Changing a minibinder against a nuclear transport factor 2 family protein

The target, a nuclear transport factor 2 family protein from Bacteroidota: MNHKRSTSIALFLLMCFIGNAQEPNKNEYPLKADVVSIDGIIKAYYDVISGPAGQPRNWERDFSLHIPNALISVTGKDKNDKPFIISQNLTEYHKSFGIPKDGFWEYEIKREIQNFGNITHVWTTYEITKEKNGAVIERGINSIQLYNDGNRWWILSWMYDSERSNNPLPKK

The starting binder, 63 residues long: MFEEIEKLIEKAKSMTDEEREEYLTSDKMNEQVDILQNAGYSLGMARAMVVKAVIFPEKIEER

This is the structural model for those sequences.
């Protein structure tokens, strides 16, 4: 279906963009609203991964939020109840996102912030649904380190873990 | 389910880079993620486990 060969200009206008998600435009990123405030960058952090099934996510926007070589880590427990961790760079994280067969929306439910100078730690509770505003299928915590370089905020690193029967969320 | 990741690691040792990319963008990845989630792993952990197995199969065995 997504044949991108040069056909007539009319077909190009009607068909060439079917399934052709976003036009990458490095000159448009970062969006000013994404990086001028803590609220902006955390909202962008959640926005970039959310969307309907089969829709490519805006990875160029996501790269614009993070420092080069940002470290992203997920932790949990193995089948023997032993803790373990997997750390990824942003490219590997994007690959682990894959092509979701269901919709995927991640919502921020609660935020706690600690600020000192140019650093900020953000502790957020997330919920995940398969449909926009649908039933919650998973909850957890994102622990996010931010850096302000004097001109903008950057995501330096983040780490996350999920609610489980032996890892309940803190009470709200 | 640990067994399922070990099987994937063995398969990935013989993949080319192109085959690895094809795997990670295919329904096979989604199927592996589902298996891991059914075994109790979170979505994020299941995804990370599959990517690590496919991209770094030798590194996982050395741990």
């Amino acid at each position: 279906m997504n044949h991108k060969r040069s056909t007539s200009i009319a077909l190009f206008l009607l068909m060439c963009f079917i399934g052709n998600a976003q036009e990458p435009n490095k000159n448009e990123y970062p969006l000013k609203a994404d990086v001028v405030s803590i609220d902006g960058i955390i909202k962008a952090y959640y926005d970039v991964i959310s969307g309907p099934a089969g829709q490519p996510r805006n990875w160029e926007r996501d790269f614009s939020l993070h420092i080069p070589n940002a470290l992203i880590s997920v932790t949990g427990k193995d089948k023997n109840d032993k803790p373990f961790i997997i750390s990824q760079n942003l490219t590997e994280y994007h690959k682990s996102f894959g092509i979701p067969k269901d919709g995927f929306w991640e919502y921020e439910i609660k935020r706690e912030i600690q600020n000192f100078g140019n650093i900020t730690h953000v502790w957020t509770t997330y919920e995940i649904t398969k449909e926009k505003n649908g039933a919650v299928i998973e909850r957890g915590i994102n622990s996010i380190q931010l850096y302000n370089d004097g001109n903008r905020w950057w995501i330096l690193s983040w780490m996350y873990d999920s609610e489980r029967s032996n890892n309940p969320l803190p009470k709200k | 389910m640990f067994e399922e990741i070990e099987k994937l690691i063995e398969k990935a040792k013989s993949m080319t880079d192109e085959e690895r990319e094809e795997y990670l963008t295919s329904d096979k990845m989604n199927e592996q993620v589902d298996i891991l989630q059914n075994a109790g792993y979170s979505l994020g952990m299941a995804r990370a486990m599959v990517v690590k197995a496919v991209i770094f199969p030798e590194k996982i065995e050395e741990r």

The site on the target spans strands (V74 to D78, F84 to I86, Q88, E138, Y160, S162), a helical stretch (E92, K95 to F97) and loops (K79, G98, I99, K101, F104). All structures, and all judgments of whether binding rises, falls or holds, are computed rather than measured.

Every change is to the binder. Each mutant is made from and compared with the working design, the best so far.

Q: The first mutant has E to Y at position 21, L to H at 43 and M to W at 45. On the target, E21 forms a salt bridge with K95, L43 touches F104 and makes a backbone hydrogen bond to E138, and M45 lies against V74, T75, F84 and I86. If built, would it beat the starting design?

A: Probably not; it is predicted to fall far short, with no reliable placement on the target. Losing a charge pair, adding polarity beside F104 or crowding the strands could each be responsible.

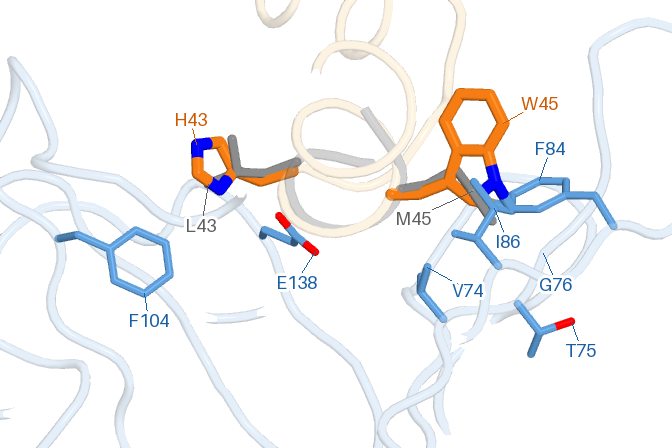
M to W at position 45 and L to H at 43 near target V74, F84, I86, F104 and E138, with old side chains gray, new ones orange and target residues blue. Only one of the repeated predictions is pictured each time, with dashes for its possible hydrogen bonds; the text goes by what most predictions agree on, which may be fewer bonds.

Q: Binder S42 hydrogen-bonds to target S162, R47 rests on target S96, F97 and F104, and F56 meets target E92. What do S to Y at position 42, R to Y at 47 and F to R at 56 do to affinity?

A: They greatly reduce predicted affinity, and no dependable complex emerges. Rigid rings may fit poorly where a small serine and a flexible arginine sit, though the changes cannot be separated.

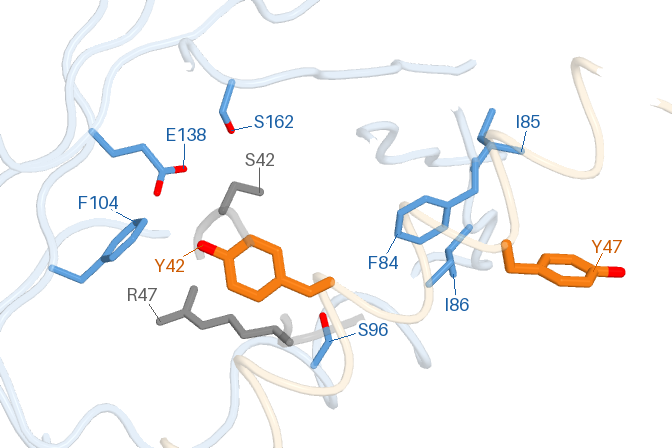
R to Y at position 47 and S to Y at 42, overlaid on the earlier pose, with target S96, F104, E138 and S162.

Q: Binder D27 has no lasting contact, while M45 lies on target V74, T75, F84 and I86. Do D to W at position 27 and M to L at 45 help or harm?

A: They help predicted binding greatly, and both enter the working design. W27 lies against target K101, L45 covers target V74, G76, F84 and I86, and binder E3 gains a salt bridge to target K79. The indole may shelter the lysine's hydrocarbon stem, while branched leucine may sit snugly on the strands.

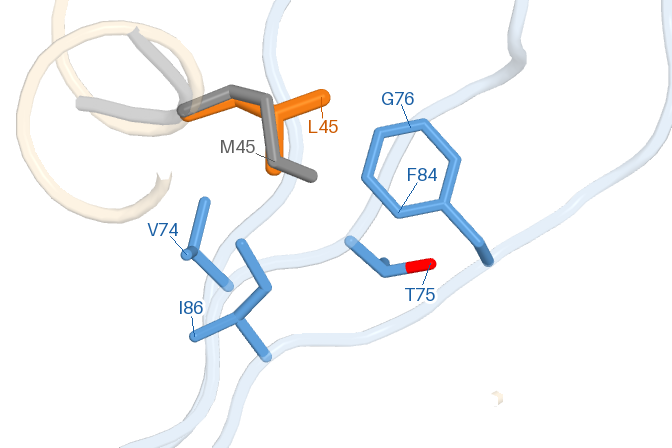
M to L at position 45, with target V74, T75, G76, F84 and I86.

Q: Binder T16 is off the interface, and W27 touches target K101. What is the net effect of T to S at position 16 and W to D at 27?

A: A large predicted loss. S16 stays clear and D27 only grazes K101. Binder E3, V51 and K52 lose contact with target K79, K95 and I86, respectively. Removing the ring seems the likelier cause, even though aspartate offers lysine an opposite charge.

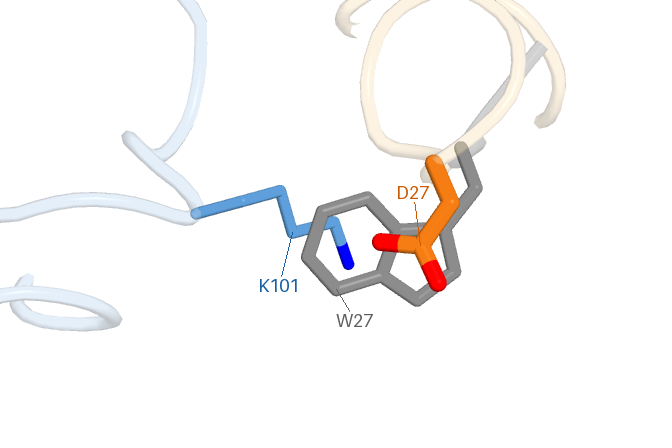
W to D at position 27, with target K101.

Q: Binder R47 rests on target S96, F97 and F104, and R63 on target F84. How would binding shift with R to N at position 47 and R to F at 63?

A: It is expected to weaken sharply, and the mutant cannot be placed with confidence. Asparagine may be too short to span the surface arginine covers, but the change at 63 could also contribute.

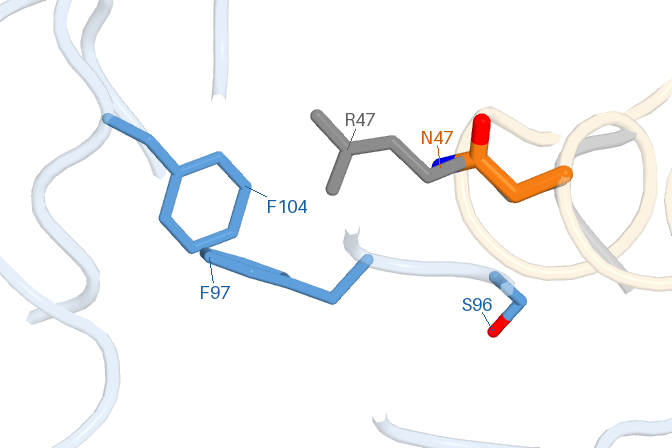
R to N at position 47, with target S96, F97 and F104.

Q: Binder E3 pairs with target K79, Y41 touches target D78 and F84, and R47 spans target S96, F97 and F104. Would E to D at position 3, Y to D at 41 and R to S at 47 make it bind differently?

A: Yes, far more weakly in the prediction, which yields no trustworthy pose. All three side chains shrink, probably giving up packing, and D41 might repel target D78.

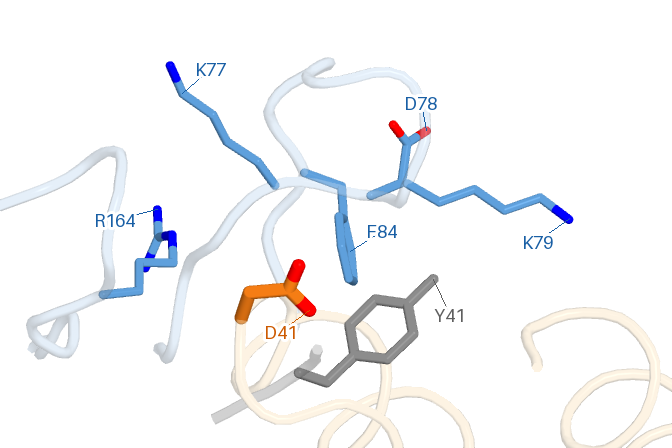
Y to D at position 41, overlaid on the earlier pose, with target K77, D78, K79 and F84.

Q: Binder T25, W27 and R63 touch target I99, K101 and F84, respectively. Would a mutant with T to E at position 25, W to E at 27 and R to L at 63 beat the working design?

A: Probably not; its modelled binding is weaker. E27 forms a salt bridge with K101, but E25 leaves I99 and L63 only brushes target I85. Binder E3, V51 and K52 also lose contacts. The new charge pair apparently cannot repay these losses.

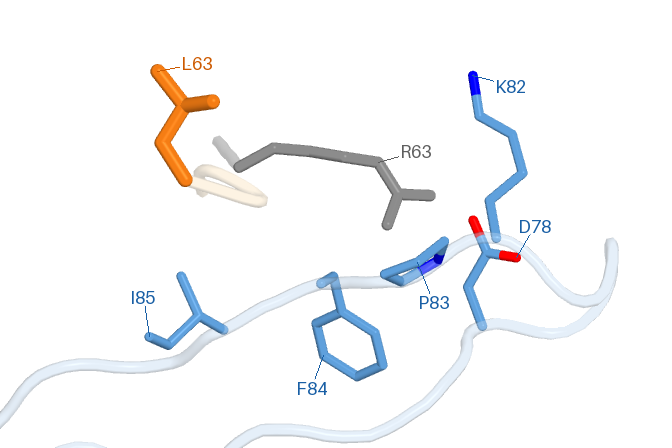
R to L at position 63, with target P83, F84 and I85.

Q: Binder W27 meets target K101, L45 covers target V74, G76, F84 and I86, and V54 has no regular partner. What do W to D at position 27, L to M at 45 and V to I at 54 do to affinity?

A: Computed affinity drops steeply. M45 resumes its original contacts, while D27 and I54 hold none. Binder E3, R47 and K52 lose target K79, F104 and I86, respectively. Undoing both earlier changes probably explains the fall.

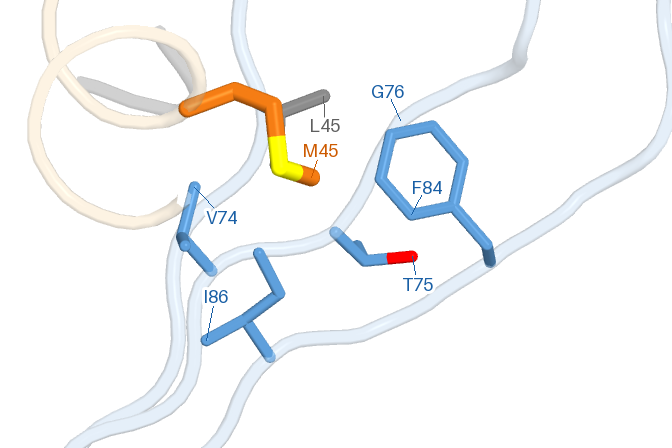
L to M at position 45, with target V74, T75, G76, F84 and I86.

Q: Binder F2 leans on target F84, and T25 on target I99. Do F to K at position 2 and T to E at 25 help or harm?

A: They harm predicted binding badly. Neither new residue keeps a contact. Both put charge beside nonpolar target side chains, and may prefer to face water.

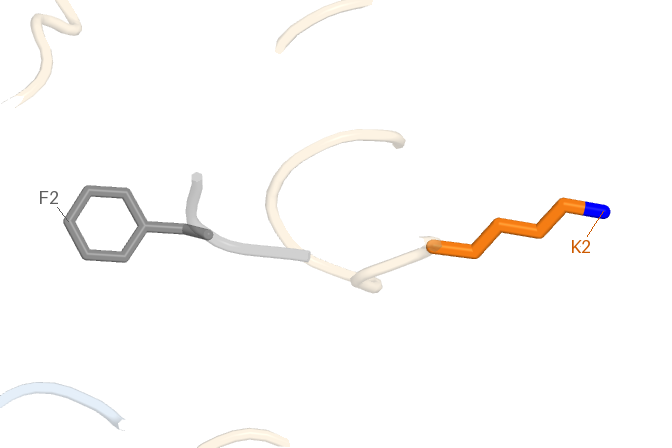
F to K at position 2, with the old binder overlaid on the new pose and no target residue near enough to draw.

Q: Binder W27 touches target K101, and R63 target F84. What is the net effect of W to E at position 27 and R to L at 63, this time keeping T25?

A: A net loss in predicted binding. E27 only skims K101, L63 has no lasting contact, and binder E3 loses its salt bridge. The outcome resembles that of the mutant that also carries E25, so this pair is enough to cause a loss.

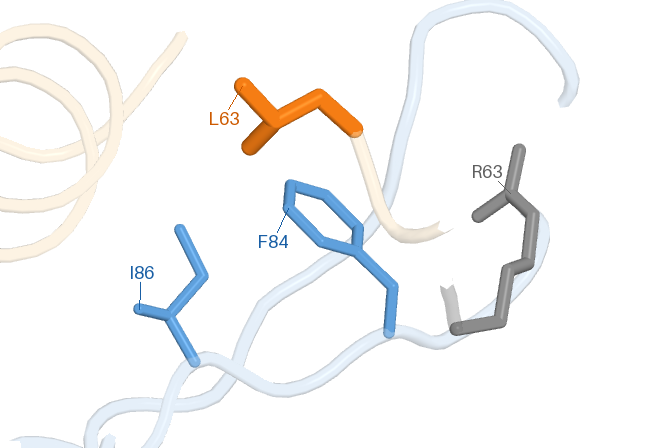
R to L at position 63, with the old binder overlaid on the new pose, near target F84 and I86.

Q: Binder L45 sits on target V74, G76, F84 and I86, while E62 grazes target I85. How would binding shift with L to F at position 45 and E to I at 62?

A: It is predicted to weaken greatly, with no credible bound arrangement. Together with the earlier tryptophan mutant, this suggests that position 45 lacks room for a ring, although neither ring is tested alone.

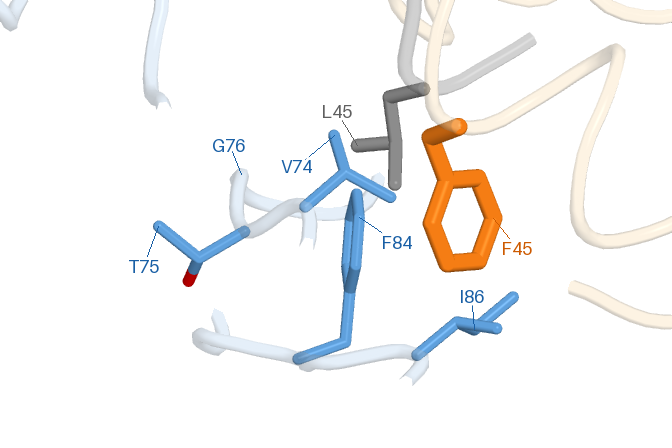
L to F at position 45, with target V74, T75, G76, F84 and I86.

Q: Binder N30 lies against target K101, and S42 lightly touches target E138 and S162. Would N to D at position 30 and S to L at 42 make it bind differently?

A: Yes, far more weakly by the computation, and its placement is uncertain. Leucine may be too bulky and greasy for that polar spot, or the new charge at 30 may be at fault.

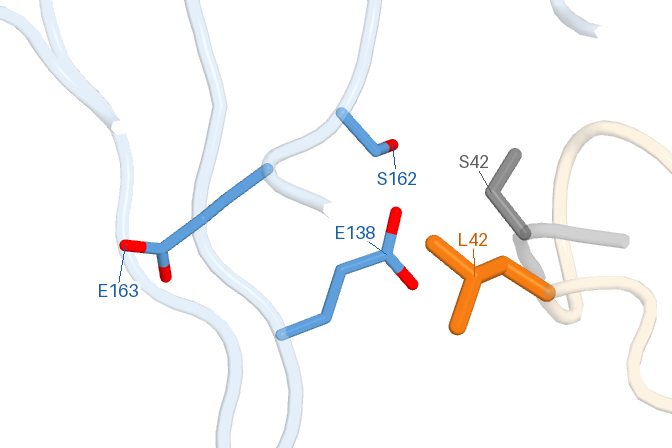
S to L at position 42, with target E138, S162 and E163.

Q: Binder E3 pairs with target K79, M29 touches target S96, and M49 lies on target F84 and I86. Would E to T at position 3, M to D at 29 and M to W at 49 beat the working design?

A: Probably not; predicted binding falls far short. T3 and D29 disengage, and W49 keeps only I86. Binder K52 loses target I86, though F2 gains target K79. The lost salt bridge and methionine packing probably outweigh that gain.

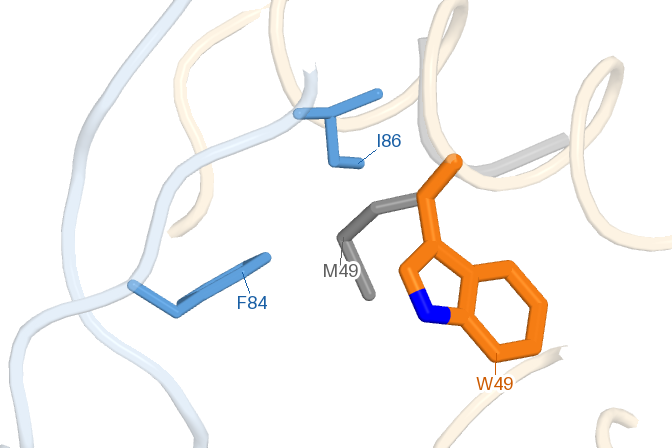
M to W at position 49, with target F84 and I86.

Q: Binder K7 is off the interface, and I55 rests on target K95. What do K to E at position 7 and I to L at 55 do to affinity?

A: They raise predicted affinity, and both are carried forward. E7 stays clear of the target, and L55 only brushes target E92 and K95, so the contacts do not explain the gain. Leucine generally suits helices better than isoleucine, which might contribute.

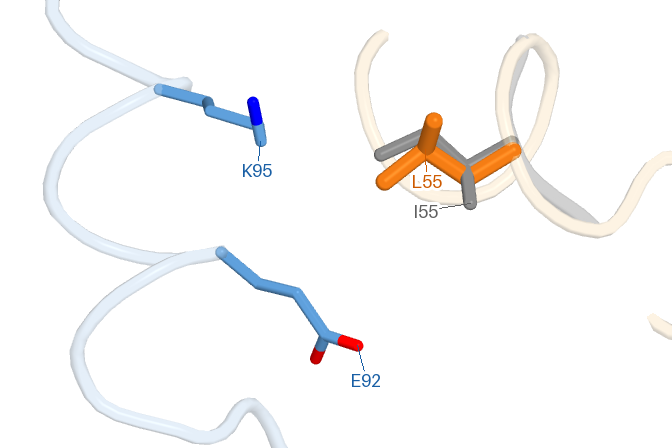
I to L at position 55, with target E92 and K95.

Q: Binder F2 touches target F84, and L24 skims target K95 and G98. Do F to W at position 2 and L to Q at 24 help or harm?

A: They harm modelled binding. W2 meets target I86 instead, and Q24 grazes only K95. Binder E21 loses its salt bridge to K95, and K52 its contact with I86. The larger ring may displace K52, or glutamine may unsettle the helix carrying E21.

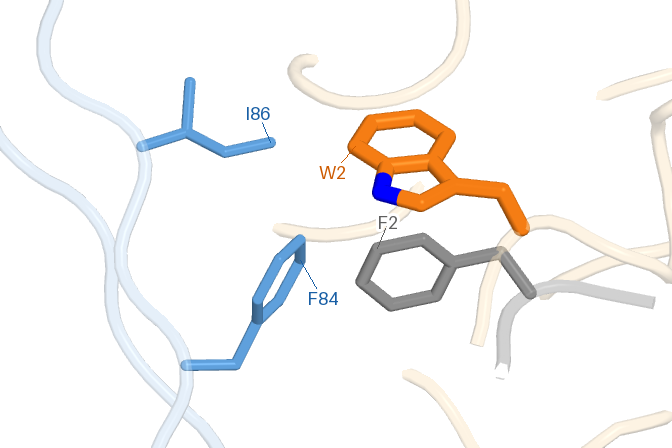
F to W at position 2, with target F84 and I86.

Q: Binder K11 has no regular partner, and T25 touches target I99. What is the net effect of K to L at position 11 and T to E at 25?

A: Essentially none is predicted, so the working design stays. Neither new residue engages the target, and binder M1 loses target D78. The T25 contact looks dispensable, which points to lysine at position 2 as the likelier cause of that earlier large loss.

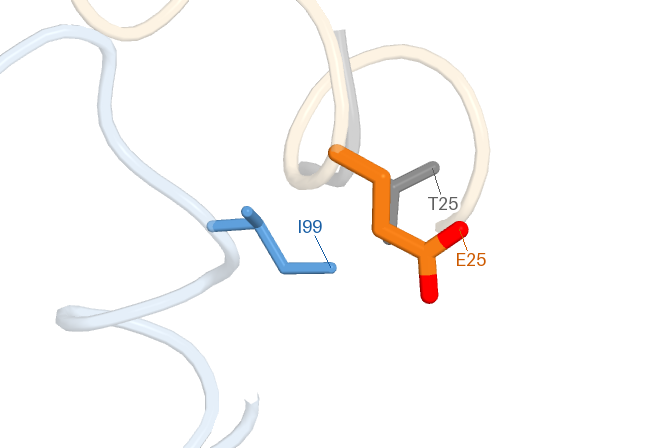
T to E at position 25, with target I99.

Q: Binder E6 is off the interface, T25 touches target I99, and M29 lies on target S96 and G98. How would binding shift with E to K at position 6, T to E at 25 and M to F at 29?

A: It is expected to stay about level, and the changes are not kept. K6 and E25 make no lasting contact, binder M1 loses target D78, and F29 retains S96. A nonpolar ring may stand in for methionine where aspartate loses the contact.

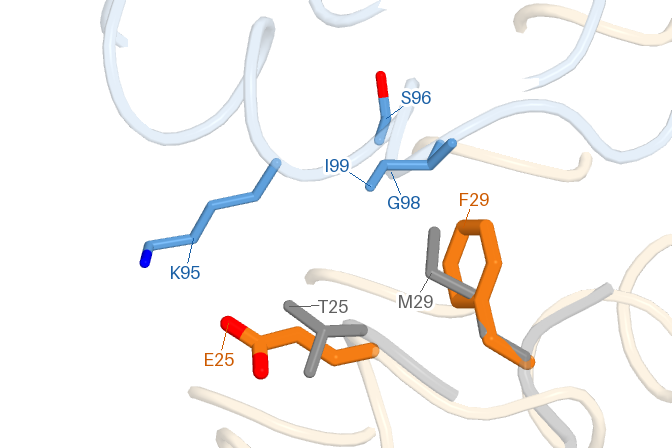
M to F at position 29 and T to E at 25, with target K95, S96, G98 and I99.

Q: Binder Q37 grazes target E138, and V51 rests on target K95 and S96. Would Q to H at position 37 and V to K at 51 make it bind differently?

A: No, predicted binding is much the same, and the working design stands. H37 hydrogen-bonds to E138. K51 keeps valine's partners and adds a hydrogen bond to target Q88 and a salt bridge to target E92, while binder N30 gains target P100 and the K101 backbone. However, binder L43 loses target F104 and L45 loses target I86. New polar bonds must compete with water, and may merely offset the lost packing.

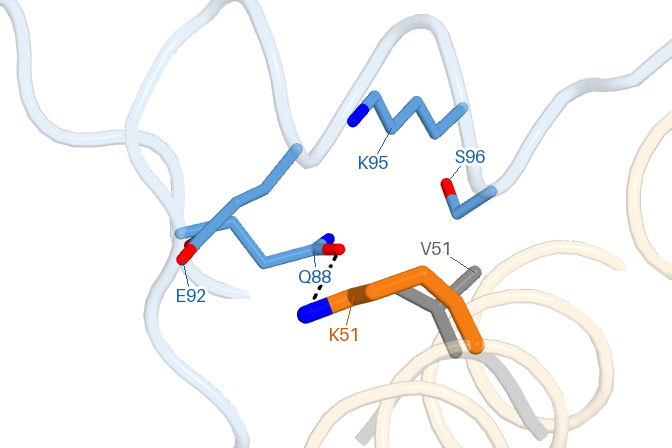
V to K at position 51, with target Q88, E92, K95 and S96.

Q: Binder K52 touches target I86, F56 meets target E92, and R63 now only brushes target P83 and F84. Would K to L at position 52, F to K at 56 and R to M at 63 beat the working design?

A: Most likely, yes; predicted binding improves, and all three are kept. L52 rests on I86, K56 forms a salt bridge with E92, and M63 settles against F84, although binder M1 loses target D78 and L45 loses I86. Each new side chain plausibly suits its partner better, nonpolar on nonpolar or positive on negative, but none can be credited alone.

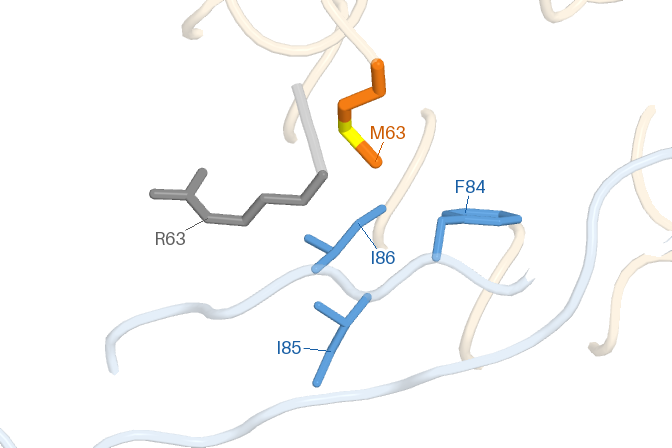
R to M at position 63, with the old binder overlaid on the new pose, near target F84, I85 and I86.

The best design overall: MFEEIEELIEKAKSMTDEEREEYLTSWKMNEQVDILQNAGYSLGLARAMVVLAVLKPEKIEEM

It carries E7, W27, L45, L52, L55, K56 and M63. It is predicted to bind far better than the start, through a confidently modelled interface.

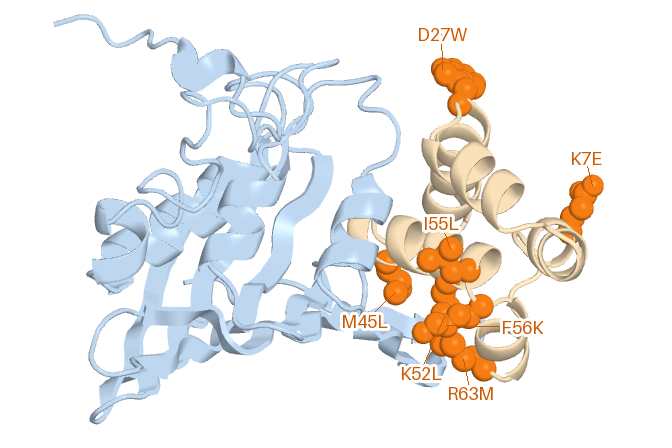
The whole final complex, with the target pale blue, the binder pale orange and side chains that differ from the start as orange spheres.

The predictions favor nonpolar cover for the target's strands, especially F84 and I86, supplied by binder F2, Y41, L45, A48, M49, L52 and M63. They also favor tryptophan at 27 against target K101. Binder L43 and the long R47 cover target F104, and a sizeable nonpolar residue at 29 joins V51 on target S96. Binder E4, E21 and K56 offer opposite charges to target K79, K95 and E92, while binder N30 and the L43 backbone hydrogen-bond to the target's I99 backbone and E138, respectively.

Because the changes come in groups, advice about single positions is inferred. The predictions disfavor rings at binder position 45, acids at 27, lysine or tryptophan at 2, bulk at 42, tryptophan at 49, aspartate at 29 or 41, and replacing R47. Position 25 appears more forgiving, and extra polar bonds bring no predicted gain when nonpolar packing is lost alongside them.